The target, a glycosyl transferase family 28 C-terminal domain-containing protein from Actinomycetes, asks a binder to cover greasy, mostly helical surface while living with the charges around it. Phenylalanine, methionine, valine and leucine side chains offer nonpolar area to bury, but they share the site with arginines, histidines and loop aspartates, which are costly to strip of water unless they find a partner.

The target sequence is: MSSLVFVSVGTDHHPFDRLIRWVDAWLPEGVPCVVQHGTSAPPLRAEGVAYLDHAALTSLLDEAAVVVCHGGPTTITESRRHGRRPVVVPRDPSLGEHVDDHQQRFCARMAAKGLISTAADEDAFRGLVDHALAAPDDFSVAADSGDVAESVARFGGLVADLLARRR

The starting design, an 83-residue minibinder, is: MSEEIKYLARLIKDGEINQDALNEVVGEVPSERYDTLSAADKAFLERLKEMPASDLDPSKKTEEEIEEILEQQAFMAQYDDDD

Co-folded model of the target and the binder:
Amino acid sequence: MSSLVFVSVGTDHHPFDRLIRWVDAWLPEGVPCVVQHGTSAPPLRAEGVAYLDHAALTSLLDEAAVVVCHGGPTTITESRRHGRRPVVVPRDPSLGEHVDDHQQRFCARMAAKGLISTAADEDAFRGLVDHALAAPDDFSVAADSGDVAESVARFGGLVADLLARRR
Amino acid sequence: MSEEIKYLARLIKDGEINQDALNEVVGEVPSERYDTLSAADKAFLERLKEMPASDLDPSKKTEEEIEEILEQQAFMAQYDDDD
Repeated sequence: MSSLVFVSVGTDHHPFDRLIRWVDAWLPEGVPCVVQHGTSAPPLRAEGVAYLDHAALTSLLDEAAVVVCHGGPTTITESRRHGRRPVVVPRDPSLGEHVDDHQQRFCARMAAKGLISTAADEDAFRGLVDHALAAPDDFSVAADSGDVAESVARFGGLVADLLARRR
Repeated sequence: MSEEIKYLARLIKDGEINQDALNEVVGEVPSERYDTLSAADKAFLERLKEMPASDLDPSKKTEEEIEEILEQQAFMAQYDDDD
């Protein structure tokens, strides 16, 4: 069992330096941590990787005891598929972190259904990641929770065919 | 994620379709075809009808931002049976 912390801020063109700073300020000594930082400043203490291919992401999620991410559905889906309920901090457009508040709206709905843990400020974030490190079983998810997303995607082909016919 | 959602996001970004046109096409699906869809597919279609127009505005969002919004709707659609 690994104590690995995996952090993904996404690859959006708006930087999300705030989450990286929260991780840097929090990270306990001796805890391995990998941060996928995209366009954001790399972490000071964790191992930084700007971008990950799918195989690398899968390997990190197989090892991770704690997953931290922005309000993007890709990492949330993959984290839950790999058995981890992530700690999620949505990007905030008032801080220049995104174009609008769609991540905030999404995270609020997912947290209300118990599908993620979300933090509104740095103190709440620290409480959640301390809890996740100390009690990883409290953040466990059934491994096949993500398979329904593929079902929705298959309808997209029907819609695309209908759109093409109207052109 | 889904290649179909990526394709749809590209069509919206390129101005090939807007939300109103998408809603019209979805409403034209024959009832026999519609009835074969999963609950999650049906919920996704209902969420597309209800989205604020600004969420899919190609003059204000990149293709990647539109993709993320659509993927969020698809994710939420998996869990709509609770609402």

Every structure and every effect on binding described here is computed, not measured.

## Design 1: Q72->E

The model suggests that Q72->E, in binder helix 5, leaves affinity for the target about where it was. The glutamine lies against target P73 and F106 and hydrogen-bonds to the backbone of target G71. Glutamate keeps the nonpolar contacts but bonds to target H102 instead, while binder E68 loses its own hydrogen bond to that histidine. This looks like an even trade of polar partners, and the starting design remains the current lead.

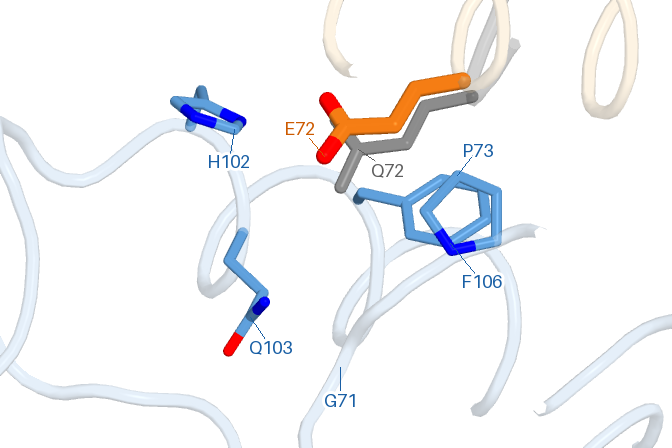
Q72->E beside target G71, P73, H102 and F106, with the old side chain gray, the new one orange and target residues blue. Here and below, any dashes link polar atoms that lie close in one sampled model; only those that persist from model to model count as bonds in the text.

## Design 2: A21->E + Q78->F

Predicted affinity after A21->E + Q78->F is essentially unchanged. Binder position 21, in helix 2, has no steady contact with the target as either residue. In helix 5, Q78 meets only target V148, whereas phenylalanine also spreads over target G146, D147 and S151. Binder helix 1 gains contacts too, and binder Y79 stops resting on target K113. The broader footprint brings no net benefit in this pairing, so neither mutation is kept.

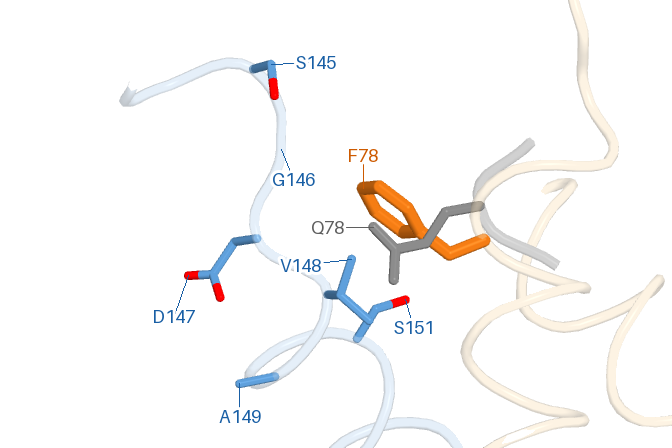
Q78->F with target G146, D147, V148 and S151.

## Design 3: F75->V

F75->V leaves the binder's modelled hold on the target tighter than the current lead's. The helix 5 phenylalanine sits against target T77, F106 and M110; valine retains F106 and M110 and gives up T77. Elsewhere, binder E4 reaches target A153 and binder K61 reaches target V99. My inference is that the ring is too bulky here, and that a smaller hydrophobe lets the helix settle. This becomes the current lead.

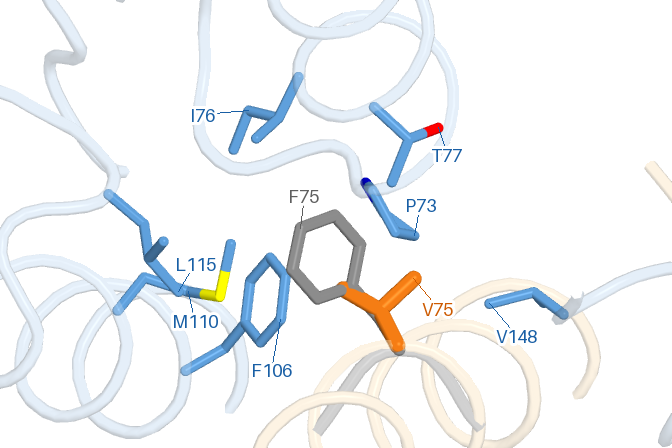
F75->V among target P73, T77, F106 and M110.

## Design 4: I69->V

According to the model, I69->V leaves affinity about the same. Both isoleucine and valine lean on target H102 from helix 5, so the extra carbon of isoleucine appears dispensable while a branched nonpolar group still covers the histidine. The current lead keeps I69.

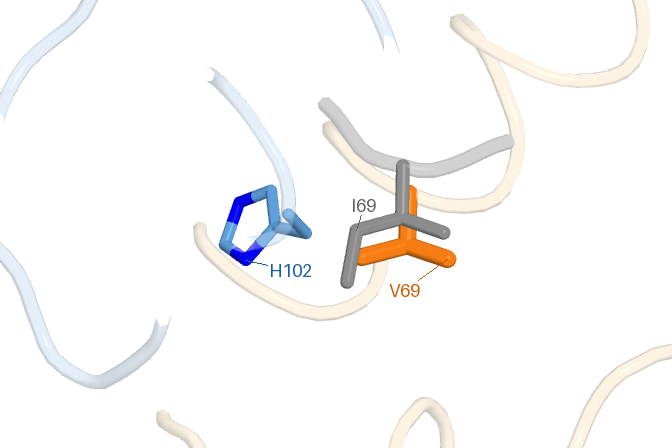
I69->V next to target H102.

## Design 5: Q78->F

Computed affinity after Q78->F is improved. Where glutamine touches target V148 alone, the ring lies across target D147, V148 and S151, at the junction of a loop and a helix. A flat aromatic face plausibly buries more of this surface. Binder L8 also gains target V159, although binder V29 and R33 let go of target L158.

The same mutation brings no gain in design 2, but there it comes with binder E21 and F75, and either could account for the difference. The current lead now carries V75 and F78.

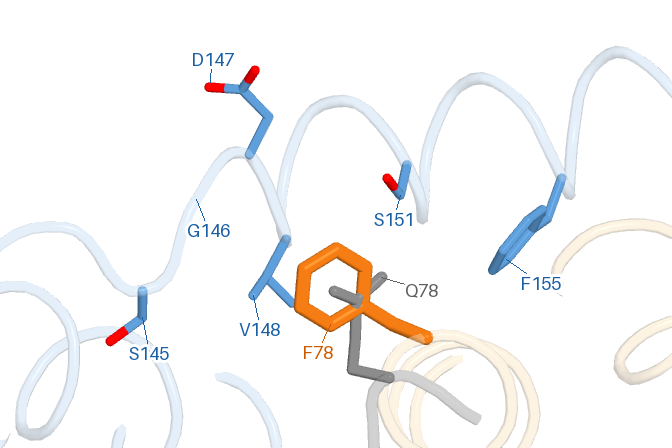
Q78->F with target D147, V148, S151 and F155.

## Design 6: K60->Y

K60->Y leaves the predicted hold far looser than the current lead's. The lysine, in a binder loop, only grazes target V99, and the tyrosine variant cannot be placed on the target reliably. So slight a contact does not explain so large a loss; an effect on the loop's own shape is one possibility. K60 stays.

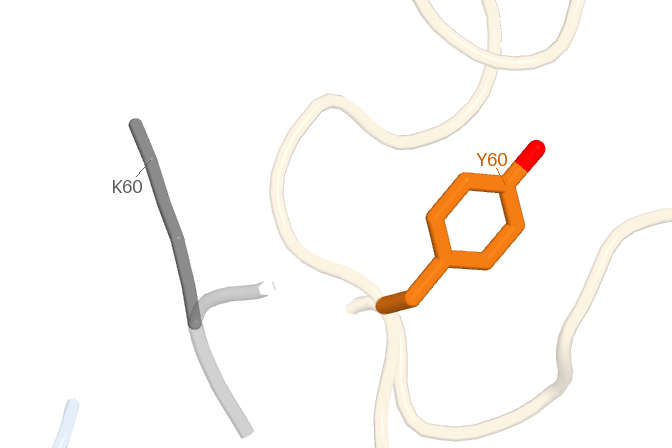
K60->Y, with the variant laid onto the earlier design's pose and no target residue near enough to draw.

## Design 7: A74->I

The model puts affinity lower after A74->I. Alanine in helix 5 fits against target V152 and F155, and isoleucine finds the same partners, while binder Y7 loses target A160. The larger, branched residue probably props apart surfaces that a methyl group allows to close. The current lead retains alanine.

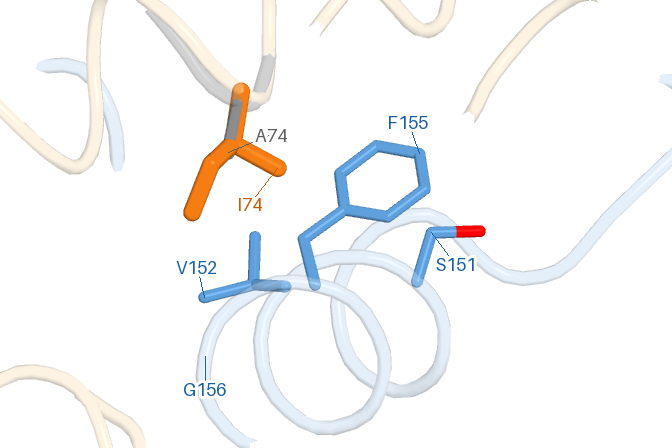
A74->I facing target S151, V152, F155 and G156.

## Design 8: I69->E

Expected affinity after I69->E is sharply reduced. Isoleucine covers target H102, but the glutamate variant yields no trustworthy bound arrangement from which to read contacts. Since valine is tolerated here, the likely trouble is replacing nonpolar cover with a negative charge, in the neighbourhood of target D100. The mutation is dropped.

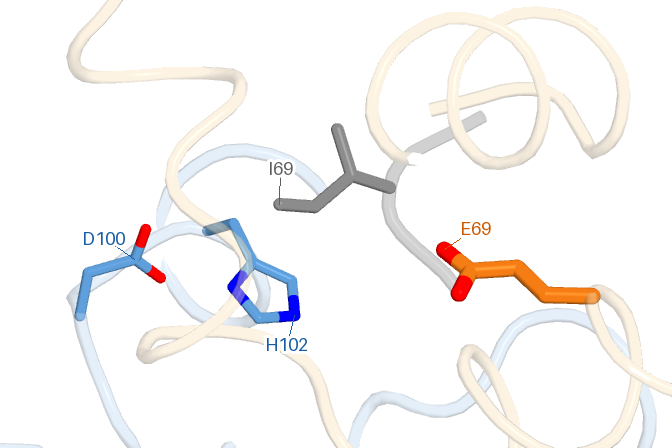
I69->E near target D100 and H102, with the variant laid onto the earlier design's pose.

## Design 9: D80->E

D80->E leaves the computed hold much as it was. Near the end of helix 5, aspartate just brushes target K113, while the longer glutamate forms a salt bridge with target R109. Meanwhile, the bridge between binder E24 and target R166 disappears. The gain and loss may cancel, or such ion pairs may be worth little in water. D80 is retained.

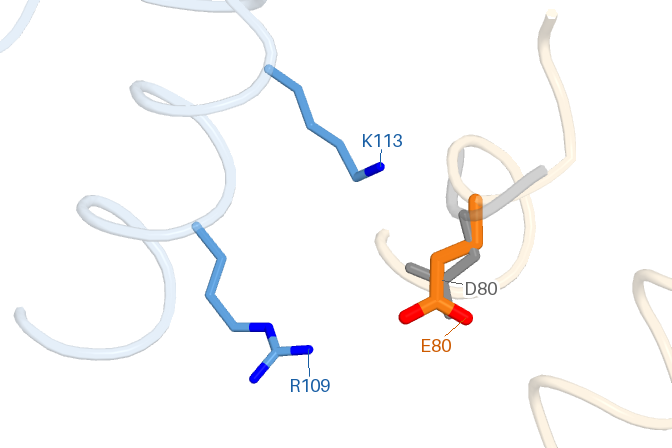
D80->E with target R109 and K113.

## Design 10: D55->G + F78->Q

The model suggests that D55->G + F78->Q leaves affinity far lower than before. Binder loop residue D55 forms a salt bridge with target R105, despite lying close to the like-charged target D100; glycine makes no lasting contact. Glutamine at 78 keeps target V148 and hydrogen-bonds to the backbone of target D147, but no longer covers target S151.

Undoing the gain of design 5 presumably explains part of the fall. The missing bridge or a floppier loop may add to it, though D55->G is never tried alone. Neither mutation goes forward.

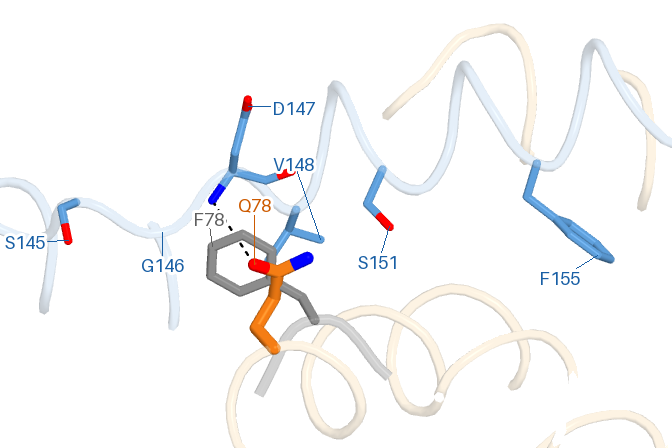
F78->Q beside target D147, V148, S151 and F155.

## Design 11: R47->S

Predicted affinity after R47->S shows no real change. The arginine in binder helix 4 sits near target R109, and serine removes this apparent repulsion without making a steady contact itself. Binder Q72 also shifts its hydrogen bond from the backbone of target G71 to that of target H102. Perhaps solvent already screens the arginines well enough. The current lead keeps R47.

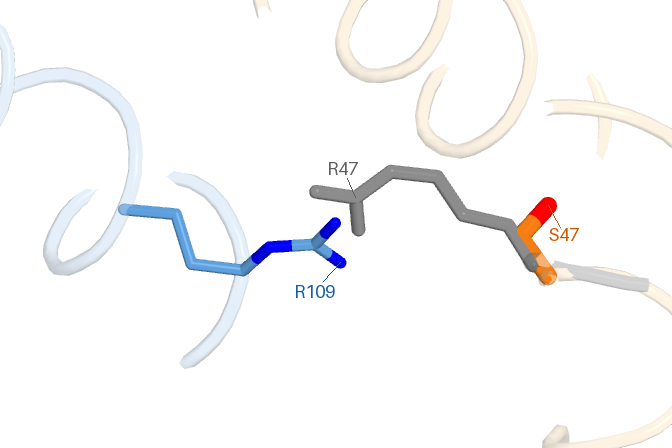
R47->S near target R109.

## Design 12: V25->L + Q72->E

V25->L + Q72->E leaves the modelled hold tighter than the current lead's. In binder helix 2, valine contacts target L162, L163 and R166. Leucine keeps L162 and R166, while binder Y7 and L11 take over target L163. Binder E72 again exchanges the bond to target G71 for one to target H102, staying against target P73 and F106.

Because Q72->E is neutral in design 1, it is tempting to credit leucine and the repacking around helix 1. The background has changed since then, however, so the gain belongs to the pair. Both enter the current lead.

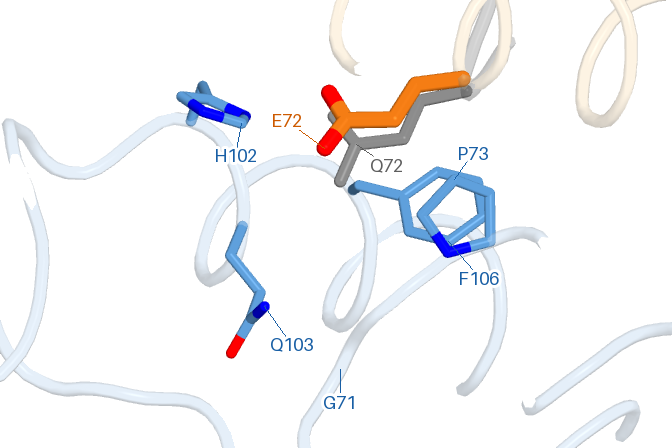
Q72->E among target G71, P73, H102 and F106.

## Design 13: E68->Y

In the model, E68->Y lowers affinity. The helix 5 glutamate lies along target P73 and H102, whereas tyrosine only skims target T11 and P73. The rigid ring seems unable to follow the same path, leaving the histidine less well covered. E68 stays.

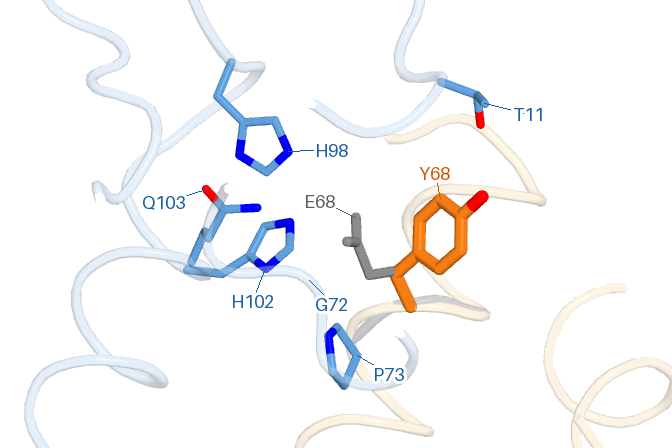
E68->Y with target T11, P73, H98 and H102.

## Design 14: V26->A

Computed affinity after V26->A is reduced. Either residue, in binder helix 2, makes only glancing contact with target L162, so the direct contact explains little. However, binder Y7 and L11 lose target L163 and binder E4 loses target V159, the very contacts gained in design 12. Valine may help position helix 1, and it remains in the current lead.

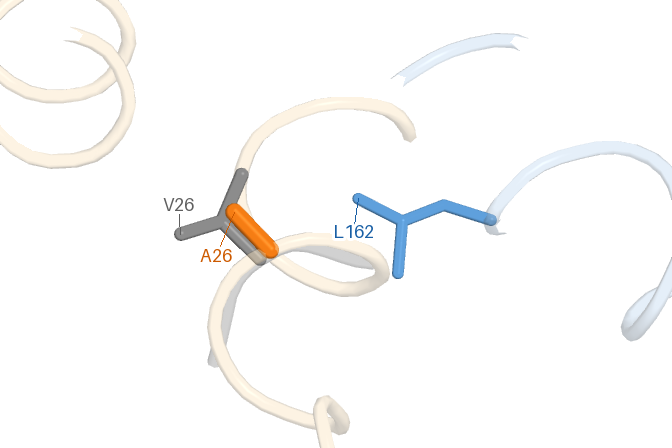
V26->A near target L162.

## Design 15: K60->Y + K61->D

K60->Y + K61->D leaves the predicted hold much looser. Binder position 60 hardly reaches target V99 as either residue. Binder K61 rests on V99 and forms a salt bridge with target D100, and aspartate replaces these with an acid facing an acid. That repulsion is a plausible cost, but K60->Y is already predicted to be very damaging alone, so the share due to K61->D is unknown. Both lysines are kept.

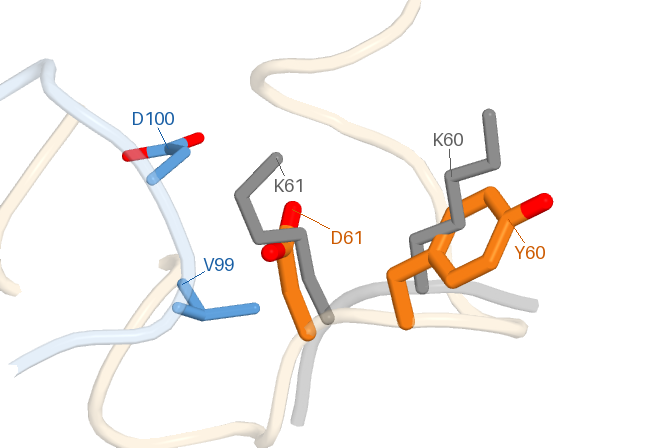
K60->Y + K61->D beside target V99 and D100.

## The resulting binder

The best design overall is design 12, which carries V25->L + Q72->E + F75->V + Q78->F and is predicted to bind far better than the start.

Its sequence is: MSEEIKYLARLIKDGEINQDALNELVGEVPSERYDTLSAADKAFLERLKEMPASDLDPSKKTEEEIEEILEEQAVMAFYDDDD

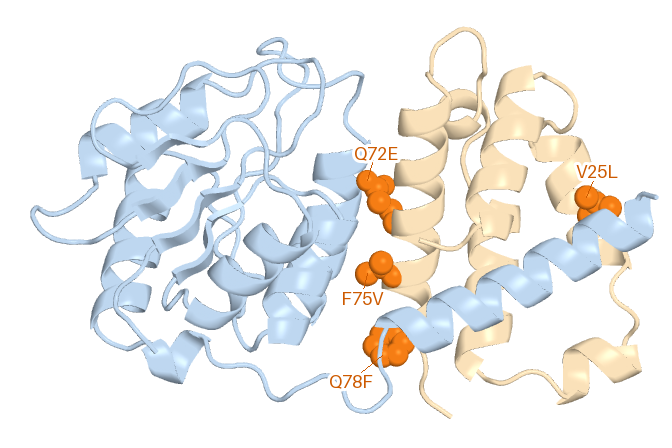
The whole final complex, with the target pale blue, the binder pale orange and side chains that differ from the start as orange spheres.

## What this target wants

The predictions favor an interface built on binder helix 5, with side chains sized to each spot: compact valine at 75 against target F106 and M110, an aromatic ring at 78 over target V148 and S151, and a small alanine at 74 against target F155. Around target H102, they favor isoleucine or valine at binder position 69 and glutamate over tyrosine at 68, while 72 accepts glutamine or glutamate.

Target V159, L162 and L163 call for hydrophobic cover from binder Y7, L8, L11 and L25, the last favored together with E72, and with V26 apparently supporting the arrangement. In the binder loop, the predictions favor keeping K60, along with D55 opposite target R105 and K61 opposite target D100, although the evidence for those bridges comes only from paired mutations. Adjusting charges near target R109 offers little. The changes to avoid, on these predictions, are extra bulk at 74 or 75, an acid at 69, tyrosine at 60 or 68, and trimming valine 26.